The target is a bacterial YCII-related domain-containing protein. The site of interest is mostly helical surface, together with an adjoining stretch of strand and nearby loops.

Target sequence: MPVYVITYEHPNEAGWHEHLGPHIDWLRAQLSDGSLLASGPLTDASQKEALLIINAPDRTVLDTLIRKDPYATEGLIENMVVREWDPIFGAFNEHSSMPG

The starting design is a 64-residue minibinder: SLMTIRELYDRYMRILREARERGGDDENIRRLFRYYERNYRKIVEKYGDPDKKSISPSEFGMVI

All structures and binding effects described here come from computational prediction, and none has been measured.

In the starting model, the binder's first helix lies along target residues Trp16, His17, Leu20 and Asp25. The end of that helix and the following loop meet target Arg28, while the second helix touches target Ile24 and Leu31. The binder's C-terminal loop stretches from target Glu13 to the strand at Ser39–Pro41. Each round makes a substitution in the incumbent, the best design so far, and only an improvement is carried forward.

Round 1 tries Ala19→Tyr in the first helix, and the calculation strongly disfavors it. The backbone of binder Ala19 hydrogen-bonds to target Arg28, but with tyrosine the complex can no longer be modelled reliably. There are no new contacts to inspect, so we can only infer that a large ring does not fit this close to the target helix.

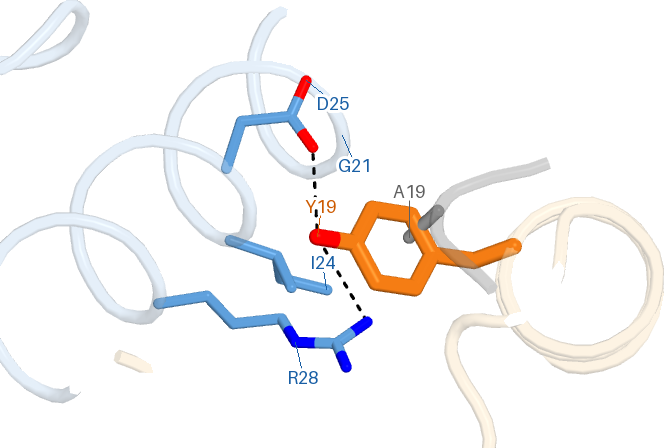
Ala19→Tyr, with the old side chain in gray, the new one in orange, and target Gly21, Ile24, Asp25 and Arg28 in blue. Dashes in these pictures mark polar contacts in a single prediction; a bond that most other predictions lack is treated as absent in the text.

In round 2, Gly23→Glu at the end of the first helix has a negative predicted effect. The backbone hydrogen bond to target Arg28 survives, but the new carboxylate sits near target Asp25, and binder Met62 loses contact with target Trp16. Repulsion between the two acids is the likely cost: a nearby arginine does not make the whole neighborhood positive.

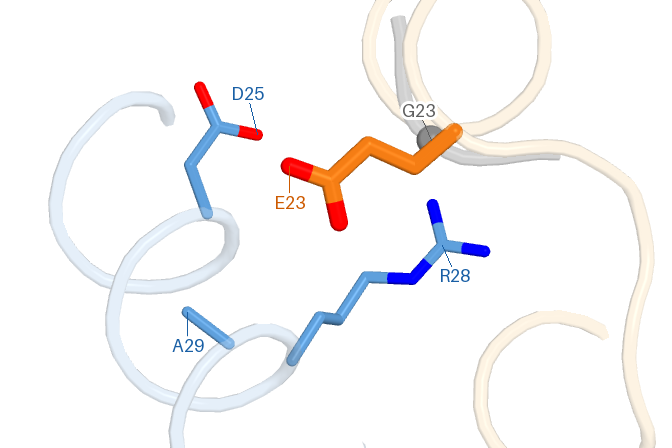
Gly23→Glu beside target Asp25, Arg28 and Ala29.

Round 3, Asp26→Tyr in the loop after the first helix, is strongly disfavored by the calculation. Aspartate forms a salt bridge with target Arg28, which the neutral tyrosine only grazes. Binder Asn28 picks up a hydrogen bond to that arginine and the C-terminal loop repacks, but apparently neither replaces the charge pair.

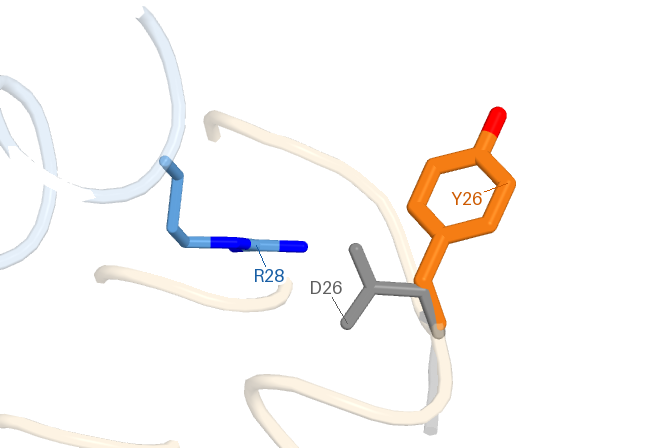
Asp26→Tyr with target Arg28.

For Leu32→Gln in round 4, the predicted effect is strongly negative. From the second helix, leucine rests against target Ile24, a match of two hydrocarbon side chains. Glutamine finds no lasting partner on the target, and binder Met62 also parts from target Lys48. A polar amide is probably a poor stand-in at this hydrophobic contact, despite its similar size.

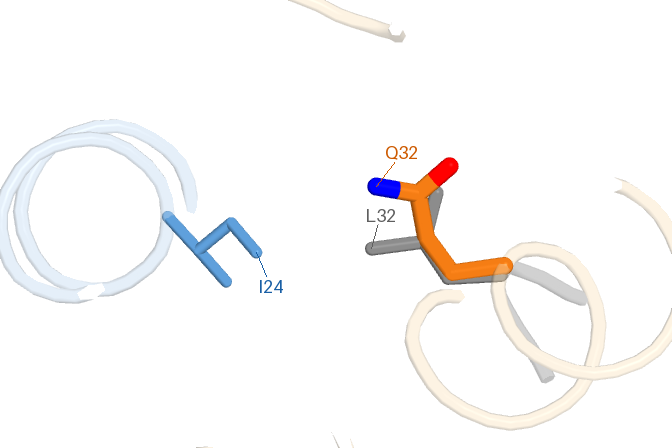
Leu32→Gln near target Ile24.

Round 5 places Ile64→Met at the binder's C terminus, with an essentially neutral predicted effect. Isoleucine lies against target Ser39, Gly40, Pro41, Ala50 and Leu52. Methionine keeps the last two and reaches target Tyr8 and Leu27, while its backbone hydrogen bond moves from target His23 to His10. The flexible side chain seems to exchange one workable fit for another, and the incumbent keeps isoleucine.

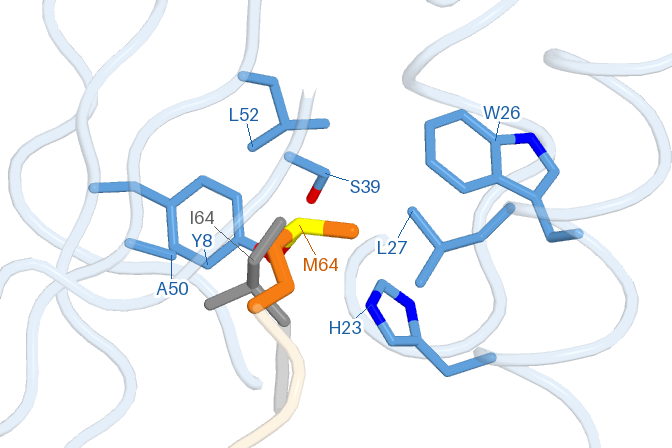
Ile64→Met among target Tyr8, His23, Leu27, Ser39, Ala50 and Leu52.

The calculation strongly disfavors Arg22→Tyr in round 6. This first-helix arginine makes a salt bridge with target Asp25, whereas tyrosine merely leans on the acid. Elsewhere, binder Tyr12 gains a hydrogen bond to target His17 and binder Ile64 loses target Ser39. Covering a carboxylate without supplying an opposite charge is a plausible source of the penalty.

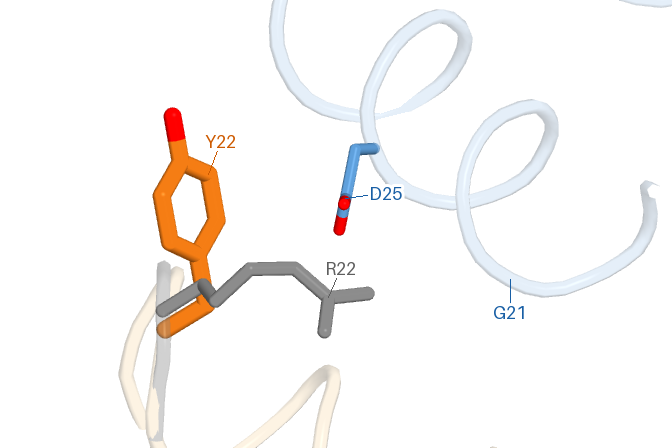
Arg22→Tyr opposite target Gly21 and Asp25.

Round 7 tests Asp26→Glu, and the predicted effect is again strongly negative. The incumbent's loop aspartate pairs with target Arg28, yet glutamate, with the same charge and one more methylene, yields no dependable model of the complex. Contacts therefore cannot explain the result. Taken with round 3, it suggests that this position depends on reach as well as charge.

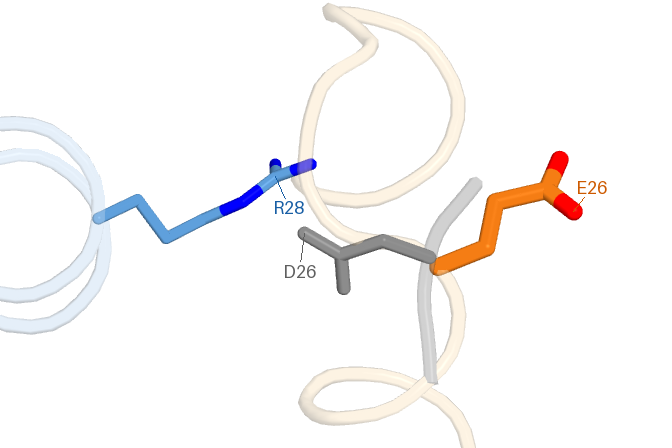
Asp26→Glu shown with target Arg28.

In round 8, Val63→Ile in the C-terminal loop leaves the prediction about level. Valine touches target Leu20, and the larger isoleucine adds target His10, Trp16 and Tyr71. Among other gains and losses, however, binder Pro57 and Met62 both come away from target Trp16. The packing appears to be redistributed without improving, so valine stays.

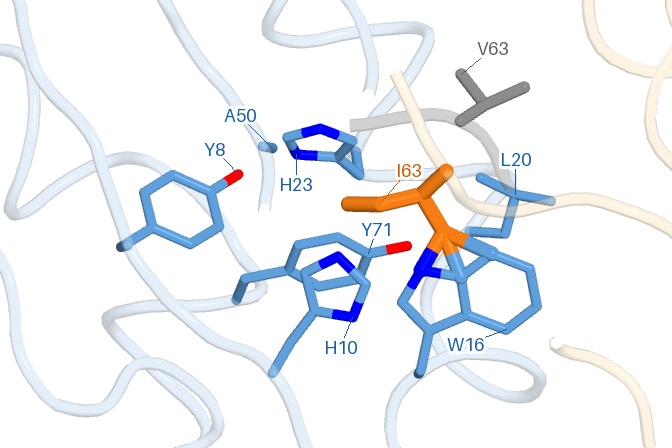
Val63→Ile amid target His10, Trp16, Leu20 and Tyr71.

Round 9, Gly61→Phe in the same loop, is neither favored nor disfavored by the calculation. Glycine hardly reaches target Trp16. Phenylalanine settles against target Trp16, Leu20 and Lys48, and its backbone hydrogen-bonds to that lysine. Meanwhile binder Ser58 loses a hydrogen bond to target Glu13 and its contact with Lys48, and binder Asn28 leaves target Leu31. These losses may cancel what the ring adds, and the substitution is not kept.

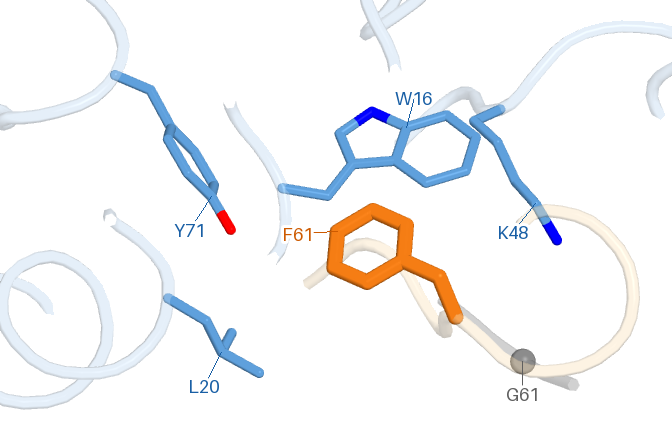
Gly61→Phe, with the old binder superimposed on the new pose, near target Trp16, Leu20, Lys48 and Tyr71.

With Arg22→His in round 10, the predicted effect is large and negative. The salt bridge to target Asp25 becomes a hydrogen bond, and some C-terminal contacts shift. Histidine is shorter than arginine and mostly uncharged at neutral pH. As with tyrosine here, the simplest inference is that the target's acid is better served by a long, positively charged partner.

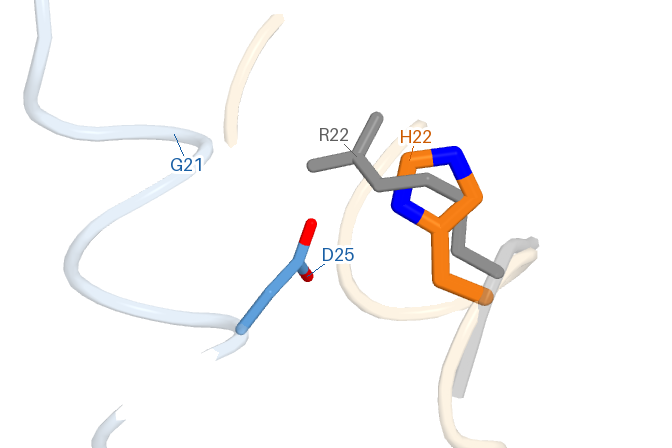
Arg22→His facing target Gly21 and Asp25.

Round 11 introduces Leu16→Val in the first helix, with little or no predicted effect. Leucine only brushes target Ile24, and the shorter valine makes no persistent contact with the target. There was presumably little to lose, and the incumbent is unchanged.

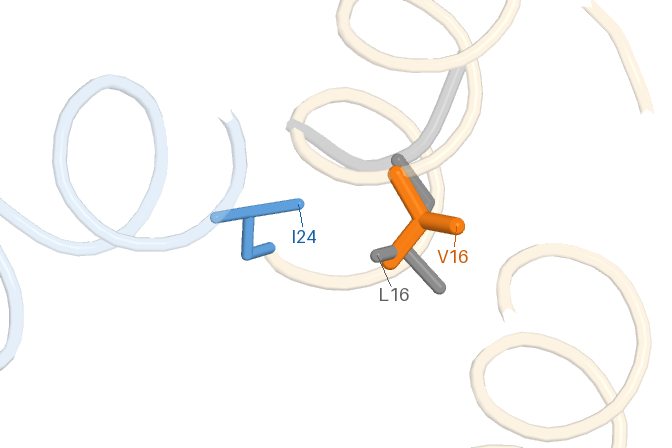
Leu16→Val near target Ile24.

Ile29→Glu, in the second helix, is disfavored by the calculation in round 12. Isoleucine sits at the fringe of target Ile24 and Arg28, and glutamate forms a new salt bridge with the arginine. But target Arg28 then gives up its bonds to binder Asp26 and the Gly23 backbone, and binder Asn28 loses target Leu31. The new acid seems to compete for a residue that was already well paired.

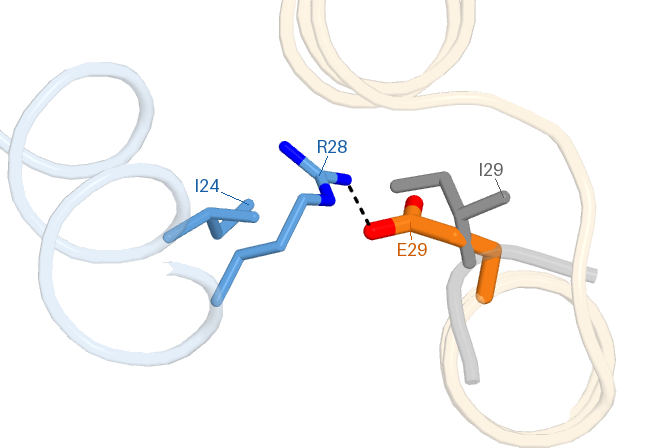
Ile29→Glu beside target Ile24 and Arg28.

Round 13 makes Ile15→Phe in the first helix, and the predicted effect is negative. Both side chains contact target Leu20. The ring also reaches target Gly21, and binder Ile64 gains packing against target His23. These contacts do not explain the decline, though a rigid ring might be awkward between closely spaced helices.

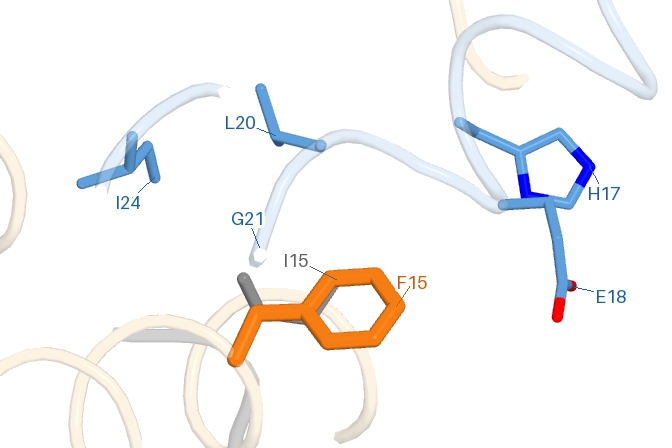
Ile15→Phe along target His17, Leu20, Gly21 and Ile24.

In round 14, the calculation disfavors Leu32→Gly. Removing the side chain removes the contact with target Ile24, and the C-terminal loop rearranges with both gains and losses. Glycine also tends to destabilize helices. The penalty is milder than with glutamine, but both substitutions lose the same hydrophobic contact, making that loss a likely common cause.

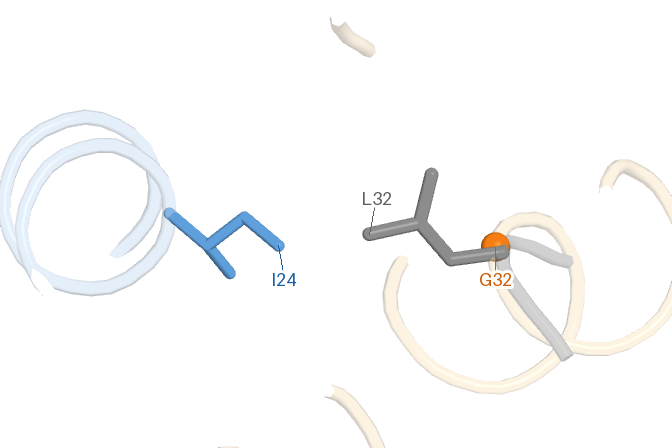
Leu32→Gly with target Ile24.

Round 15 tries Ala19→Ser, and the calculation favors it. Serine retains alanine's backbone hydrogen bond to target Arg28 and adds side-chain hydrogen bonds to both target Asp25 and Arg28. A hydroxyl can donate and accept at once, and serine is probably small enough to fit where tyrosine could not. Further along the first helix, binder Arg11 and Tyr12 gain hydrogen bonds to target His17, although binder Ile15 slips off target Leu20. The Ser19 design becomes the incumbent.

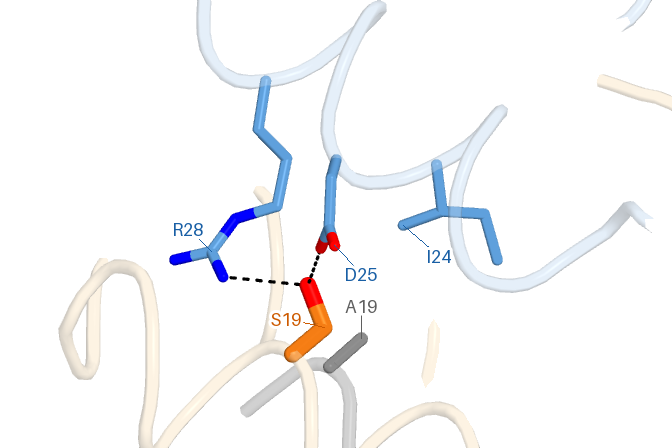
Ala19→Ser next to target Ile24, Asp25 and Arg28.

On this new background, round 16 tests Arg20→Ser, and the predicted effect is negative. Either residue at this first-helix position makes only glancing contact with target Arg28, so local contacts offer no explanation. Farther away, binder Ile64 trades backbone hydrogen bonds with target Ser39 and Gly40 for a bond to target His23, and binder Met62 loses target Lys48. The effect may be indirect, and Arg20 stays.

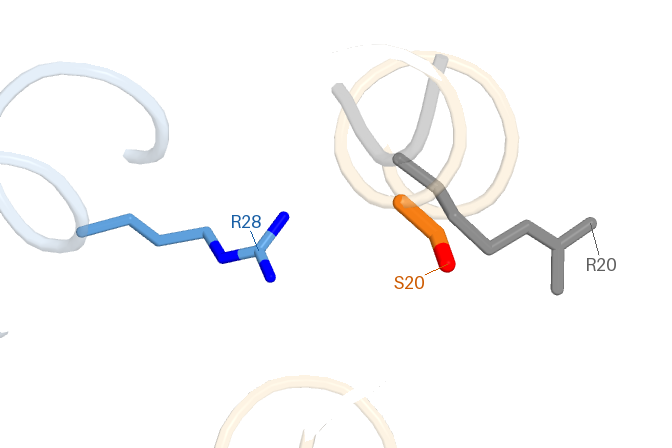
Arg20→Ser shown with target Arg28.

Round 17 brings Arg11→Tyr in the first helix, with a positive predicted effect. Like arginine, tyrosine lies against target His17 and hydrogen-bonds to its backbone, though the bond to the histidine side chain is lost. Binder Ile15 also regains target Leu20. The stiffer aromatic side chain may suit the histidine better and help seat the helix. Tyr11 joins Ser19 in the incumbent.

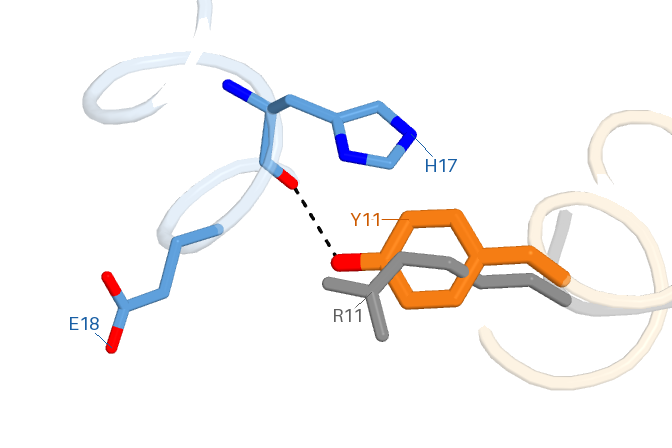
Arg11→Tyr beside target His17 and Glu18.

The best design overall is Arg11→Tyr/Ala19→Ser. The calculation strongly favors it over the starting design, and its interface is modelled with confidence.

Final sequence: SLMTIRELYDYYMRILRESRERGGDDENIRRLFRYYERNYRKIVEKYGDPDKKSISPSEFGMVI

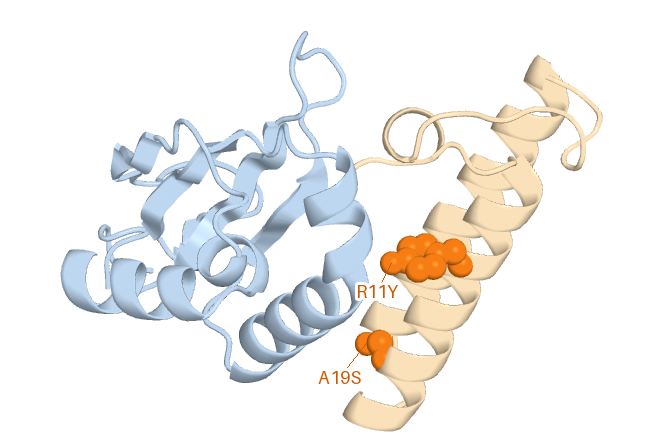
The whole final complex, with the target in pale blue, the binder in pale orange, and the side chains from Arg11→Tyr/Ala19→Ser as orange spheres.

The predictions favor, above all, a closely matched polar network around target Asp25 and Arg28. On the binder, this means arginine at 22 for the acid, the short aspartate at 26 for the arginine, and a small serine at 19 that bonds to both. The backbone of binder Gly23 and Gly24 completes the hold on target Arg28.

Around this network, the predictions favor binder Leu32 against target Ile24, isoleucine over phenylalanine at 15 against target Leu20, and tyrosine at 11 against target His17. They also prefer arginine to serine at binder position 20, for reasons that remain unclear. The C-terminal loop contributes a broad contact surface but appears more tolerant, accepting the hydrophobic substitutions tried at 61, 63 and 64 without clear gain or loss.

What the predictions argue against is bulk at binder position 19, loss of charge at 22 or 26, a longer acid at 26, and a polar or missing side chain at 32. They also disfavor new acids that approach target Asp25 or draw target Arg28 from its existing partners. On this surface, an added contact has to be weighed against the contacts it displaces.